The binder, an antibody Fv, covers a mostly helical patch and an adjoining strand on an EthD family reductase from the Rhizobium/Agrobacterium group. All structures and binding effects described here are computed, not measured.

Target: MRLAPGKYFLAAGAIWLAMTGAAFAEVTLNVSYSGNSSSHFDRDYYVRMHLPLVQKSWGSYGFEACSAFFPSDDKVGVVAVAVCKFKDKQSLDNAFNSSATAAVLDDVKNFTDLMPNRTISTPF

Starting Fv: VH: QVQLVQSGAEVKKPGSSVKVSCKASGGTFSDYYIGWVRQAPGQGLEWMGVIDPDDGTTDYPQRFQGRVTITADESTATAYMELRSLRSDDTAVYYCARREKYDLGPGGFAYWGQGTLVTVSS VL: DIQMTQSPSSLSASVGDRVTITCRASDMNVYFLNWYQHKPGEAPKLLIYSIGKLATGVPSRFSGSGSGTDFTLTINNLQPEDFATYYCQQYYHNLVSFGGGTKVEIK

A model of the two together, with the target as the first chain:
């Protein structure tokens, strides 16, 4: 009777790696800009220039997509929201910590003088 | 309110080790990086390394590789820095510092502990 | 590692002066550069992040500029509370290094 210890170790190792190779849940980076109807926010630039720059900058880091939303009621205190999806939190962390993020952060002055507020969330 | 509270001053002999604690409060501990910086008397700020408390990933500058170990305990929201094989030129004030992962640009540390004086003498 | 060279190492100035401190990276472009103020007996205080952005609560008399390898911290209308040591700090792929510091002293 031949027992191949290497086969047991490989199978156990494969099971262990599959069970410990935790799937990171999809995350969103939520970017909001507080303001009102008097605030400067160039929506056309944001959608046509900034979001493509984000795609270019973070596309190799598990970035999936950003969508922009502009509240129709200025009394809510928010002038723009972007929801940017990443494969997982590690991908988001790798993207944000990359040198490519410098271009994304520097571009904000080209569409607003408002400070972005950034949070993370998981899809419901 | 964000606070970083460090353990108290220590006097150590050459060849021993020291472990400084940094208890964080405010926000979710795993949402920031904890870095360590020291300042020897009459010297500038010196980087010692960083931990991501979420997964325990660390990064150390070459000069501290093999001598420093940074750890984190998420259940107590506490980071630790251990420096081994102490020498007299390790006498310094040791700071922990917190960087928000997403609010500021990479590498900016907005919140600092009060500092821990470690004196290494015979 | 990236070495950050600050100049001058010290300077003397009077209240109301404009002072300029420079920071130069050794071997490669720096994209994330921060400035800290440090006073004896206190922890360092973040002043400027991402080259030119003011940290919360920092007066507008502080400003940062630069790109590539050369960066500047400027203090306009120097105040008594501004006498301190200033450090630049770069970040690249978890590599962090500080400049040697610039001590701003009262004349």

Numbering is sequential along each chain. Binder residues are marked VH or VL, and unmarked residues belong to the target. The patch runs from K89 to L105, with R118 and I120 on the strand. At the start, VH faces K89, D93, F96, N97 and the strand, while VL lies over S98 to A102. Each variant is made from, and compared with, the best design so far, called the parent sequence.

The first variant combines VH R99F/L104F with VL F32D. VH R99 hydrogen-bonds to N97, VH L104 grazes F96, and VL F32 packs against S98, S99, T101 and A102. The variant shows reduced predicted binding and is set aside. It has no reliable pose. Losing a hydrogen-bond donor and replacing a packing ring with a charge could both contribute.

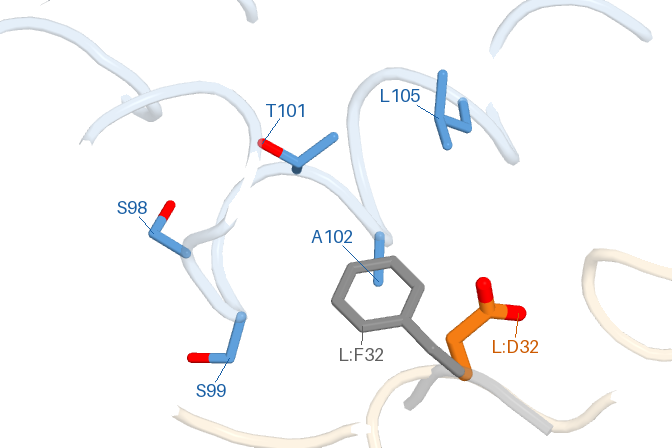
VL F32D, overlaid on the parent pose, near S98, S99, T101, A102 and L105, with the old side chain gray, the new one orange and the target blue. The close-ups each come from a single predicted structure, whose polar contacts are dashed; the text goes by what most predictions agree on, which may be fewer bonds.

VL Y91R replaces a CDR-L3 tyrosine that only brushes N97. It is likely a large improvement, and it enters the parent sequence. The arginine hydrogen-bonds to both the side chain and the backbone of N97, probably because its long, donor-rich side chain can reach oxygens that tyrosine cannot. Elsewhere, VH S30 and VH Y102 gain hydrogen bonds to K89, VH P106 trades contact with N97 for L105, and VH Y33 loses its hydrogen bond to N97.

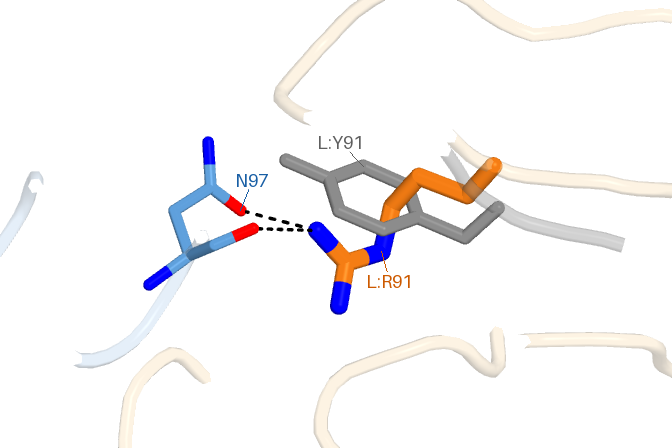
VL Y91R beside N97.

VL K53N changes a CDR-L2 lysine that has no persistent target contact. One would expect this variant to bind much more weakly than the parent sequence, which stays in place. No dependable pose emerges, and the contacts do not explain the loss.

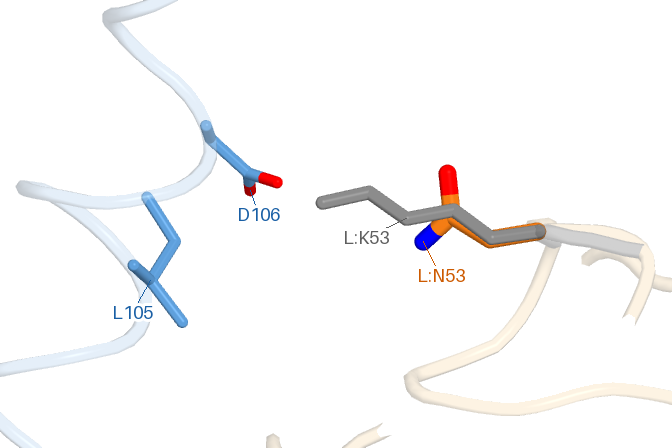
VL K53N, overlaid on the parent pose, near L105 and D106.

VL K53R/N94I changes the same lysine along with a CDR-L3 asparagine that hydrogen-bonds to N97. The variant shows far poorer predicted binding and is dropped. Its placement on the target is uncertain. Isoleucine cannot make the side-chain bond to N97, but the lysine mutation may also matter, even though it preserves the charge.

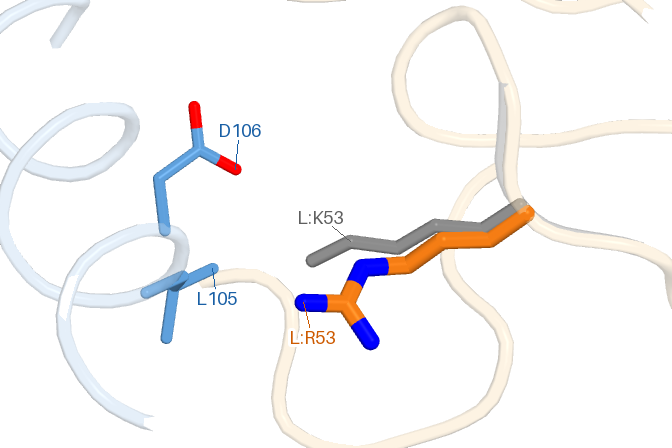
VL K53R, overlaid on the parent pose, near L105 and D106.

The next variant pairs VH D55F, at a CDR-H2 position without lasting contact, with VL Y92D, where the tyrosine lightly touches S99. Predicted binding rises, and both mutations are carried forward. VH F55 packs against K89 and Q90, while VL D92 makes no stable contact. VH Y33 and VH Y102 add packing on N97 and D93 respectively, and VH P106 leaves L105. A ring covering the aliphatic stems of lysine and glutamine is a plausible source of the gain, though neither mutation is tested alone.

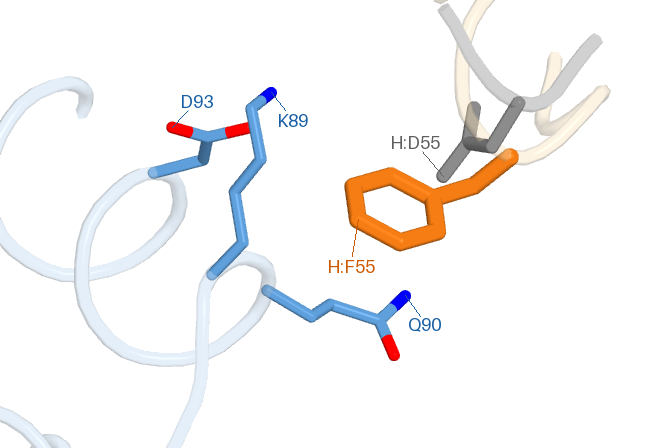
VH D55F beside K89, Q90 and D93.

VH D31G/D54L/Y102G alters the group around K89. VH D31 now only grazes that lysine, VH D54 forms a salt bridge with it, and VH Y102 hydrogen-bonds to K89 and D93 while packing on L92, D93 and I120. What these mutations do is sharply reduce predicted binding, so none is kept. The model finds no convincing pose, plausibly because the salt bridge and the tyrosine ring disappear together.

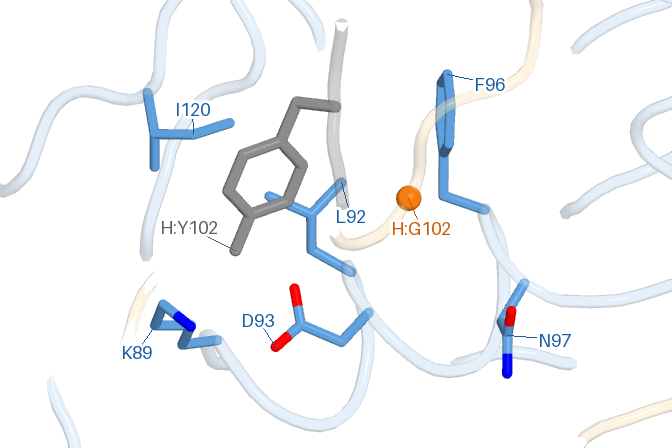
VH Y102G, overlaid on the parent pose, among K89, L92, D93, F96, N97 and I120.

VH D54R/Y102W changes the salt-bridging aspartate, which also lies near the like-charged D93, and the same CDR-H3 tyrosine. This variant shows greatly reduced binding in the prediction and is discarded. Its pose is unresolved. Arginine might suit D93 but would repel K89, and tryptophan is bulkier than tyrosine and lacks its hydroxyl. Either could be responsible.

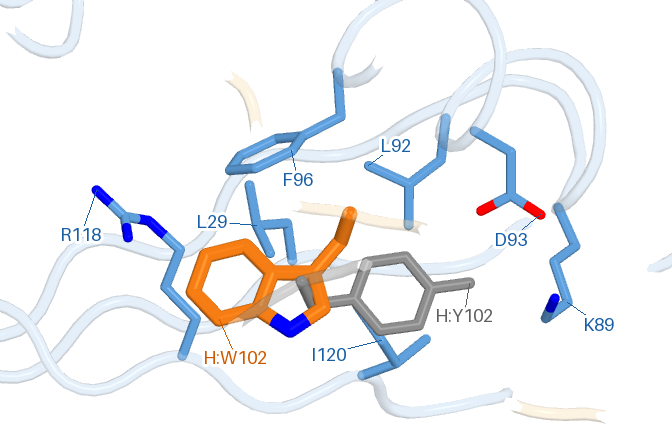
VH Y102W, overlaid on the parent pose, among L29, K89, L92, D93, F96, R118 and I120.

VH K101P replaces a CDR-H3 lysine that packs on D93 and forms a salt bridge with it, despite sitting close to the positive K89. It is likely a major setback, and the lysine stays. No trustworthy complex is predicted. Proline removes the charge pair and restricts the backbone next to VH Y102, so the cost could come from chemistry, loop shape or both.

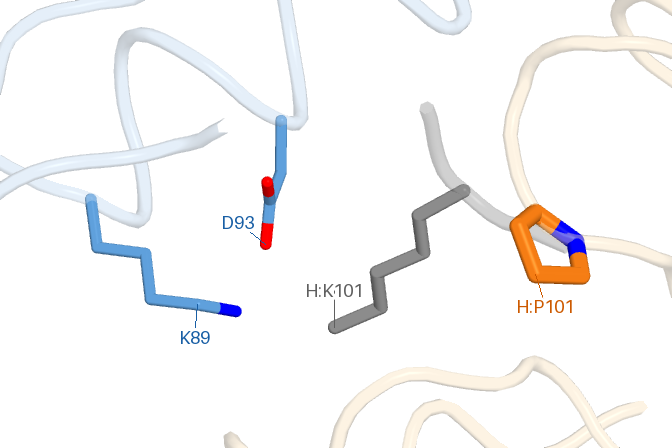
VH K101P, overlaid on the parent pose, near K89 and D93.

VH D31Q with VL F32M changes the aspartate at the edge of K89 and the ring that now rests on T101 and A102. One would expect the variant to bind more weakly than the parent sequence, so it is not adopted. The glutamine holds no contact, while the methionine packs on the same residues as the phenylalanine did. A flat, rigid ring may fit these small side chains better, or the lost negative charge near K89 may matter.

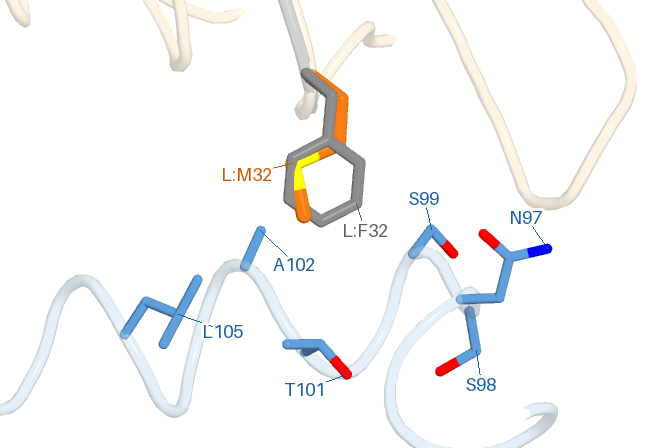
VL F32M beside N97, S98, S99, T101, A102 and L105.

VH F55Y with VL R91Y/H93A changes the ring on K89 and Q90, the arginine bonded to N97, and a histidine that packs on S98. The variant shows much poorer modelled binding and is set aside. VH Y55 packs on Q90 and bonds to its backbone, but no longer covers K89. VL A93 makes a backbone-to-backbone hydrogen bond with N97, and VH Y33 regains its bond to that residue. However, VL Y91 barely reaches N97, and VL N94 loses its bond there. Given the earlier result for VL Y91R alone, the reversion is the likeliest cause.

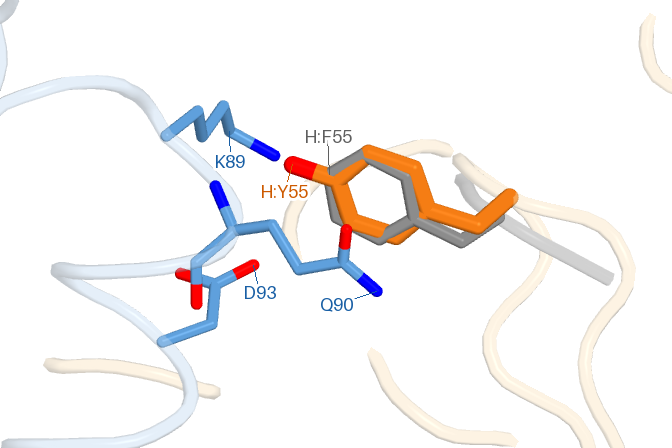
VH F55Y beside K89, Q90 and D93.

VH D52T/Y102D replaces an aspartate lying near D93 and the tyrosine that links K89, L92, D93 and I120. Predicted binding drops steeply, and the parent sequence stands. The variant cannot be placed with confidence. Threonine should ease one repulsion with D93, but the new aspartate probably creates another while giving up the ring's packing.

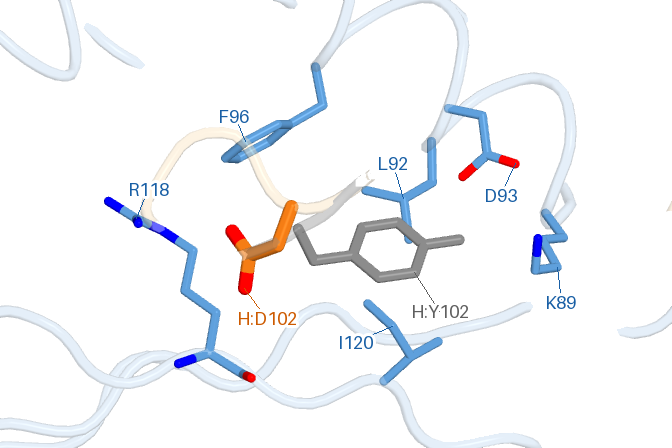
VH Y102D, overlaid on the parent pose, among K89, L92, D93, F96, R118 and I120.

VH T57V/Y102V changes that tyrosine together with a CDR-H2 threonine that skims Q90. The predicted effect is to cut binding severely, and neither mutation is retained. There is no reliable pose. Valine is short and has no polar tip, so it probably cannot span the tyrosine's site, although the two mutations are not separated.

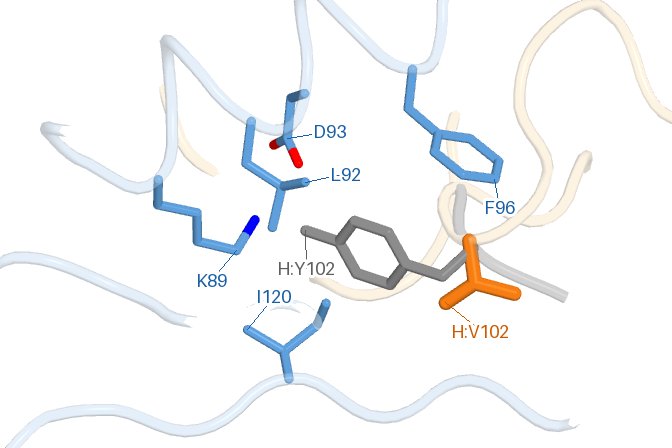
VH Y102V, overlaid on the parent pose, among K89, L92, D93, F96 and I120.

VH R99F with VL R91K replaces both arginines that hydrogen-bond to N97. The variant shows strongly reduced predicted binding and is dropped. Its pose is again uncertain. Phenylalanine donates no hydrogen bond, and lysine keeps the charge but lacks arginine's broad, planar head. The result suggests that N97 needs well-placed donors, without showing whether lysine alone would be tolerated.

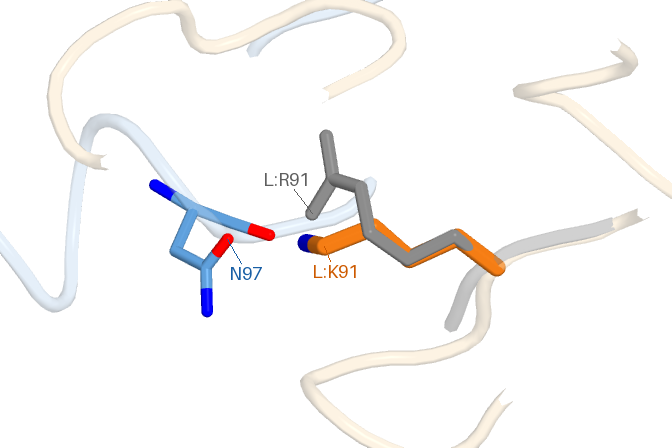
VL R91K, overlaid on the parent pose, near N97.

VH S30D with VL Y31K/H93S changes a serine with a backbone hydrogen bond to K89, a tyrosine packed on S99 and A102, and the histidine on S98. The combination is likely an improvement and becomes the parent sequence. VH D30 keeps the backbone bond, VL K31 keeps the tyrosine's packing partners, and VL S93 lightly touches N97, S98 and S99. New packing appears between VH Y102 and R118, VH P106 and L105, and VL F32 and S99. The added negative charge may suit K89, and the smaller serine may let the Fv settle closer, but no single mutation can be credited.

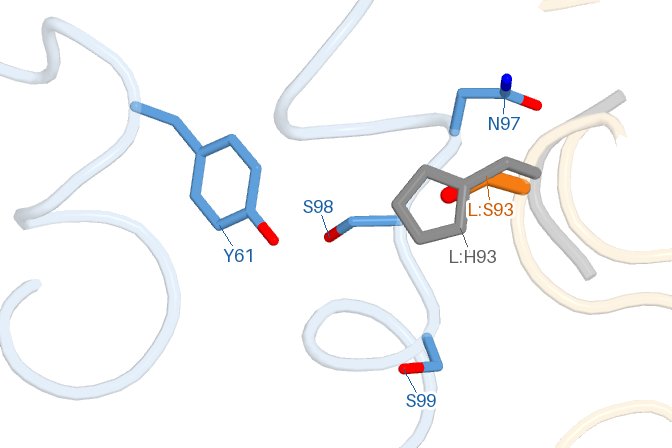
VL H93S beside Y61, N97, S98 and S99.

VH Y102I changes the tyrosine on its own. In this parent sequence it hydrogen-bonds to K89 and D93, packs on F96, R118 and I120, and makes a backbone hydrogen bond with R118. One would expect the variant to bind far more weakly, and the tyrosine is kept. No credible pose is found. Hydrophobic bulk alone seems insufficient, and the site appears to need both the ring and its hydroxyl, consistent with the other variants at this position.

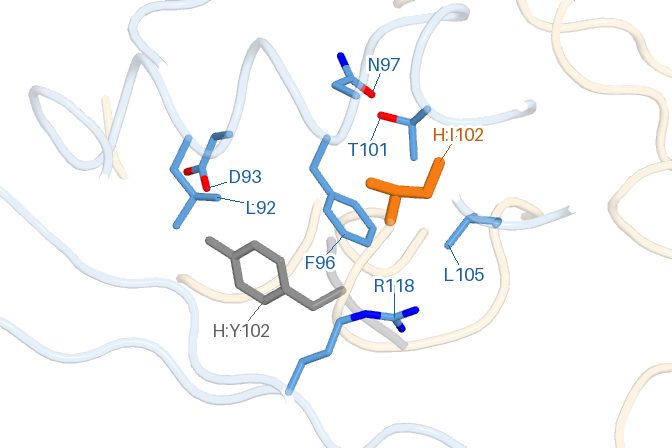
VH Y102I, overlaid on the parent pose, among L92, D93, F96, N97, T101, L105 and R118.

The best design carries VH S30D/D55F and VL Y31K/Y91R/Y92D/H93S. It is predicted to bind far better than the starting Fv, and its modelled interface is confident.

Final Fv: VH: QVQLVQSGAEVKKPGSSVKVSCKASGGTFDDYYIGWVRQAPGQGLEWMGVIDPDFGTTDYPQRFQGRVTITADESTATAYMELRSLRSDDTAVYYCARREKYDLGPGGFAYWGQGTLVTVSS VL: DIQMTQSPSSLSASVGDRVTITCRASDMNVKFLNWYQHKPGEAPKLLIYSIGKLATGVPSRFSGSGSGTDFTLTINNLQPEDFATYYCQQRDSNLVSFGGGTKVEIK

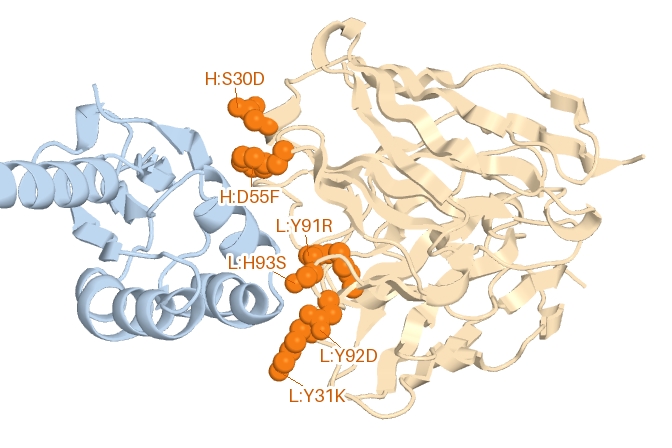
The final complex, with the target pale blue, the binder pale orange and the side chains that differ from the start as orange spheres.

The predictions favor a binder that surrounds N97 with hydrogen-bonding side chains: above all arginine at VL 91, supported by VH R99 and VL N94. They favor tyrosine at VH 102, bridging the charged K89 and D93 and the packing surface of F96, R118 and I120. Around it, VH K101 pairs with D93 and VH D54 with K89. Phenylalanines at VH 55 and VL 32 cover K89 and Q90 at one end and S99 to A102 at the other, although their support comes only from combined mutations.

The models argue against replacing VH Y102, putting proline at VH 101 or returning VL 91 to tyrosine. VL K53 is also best left alone, since both variants that change it are predicted to bind much more weakly despite its lack of a steady contact. VH D52 and VH D54 still lie near the like-charged D93, but every variant that changes either also replaces VH Y102, so the value of easing that repulsion remains unknown.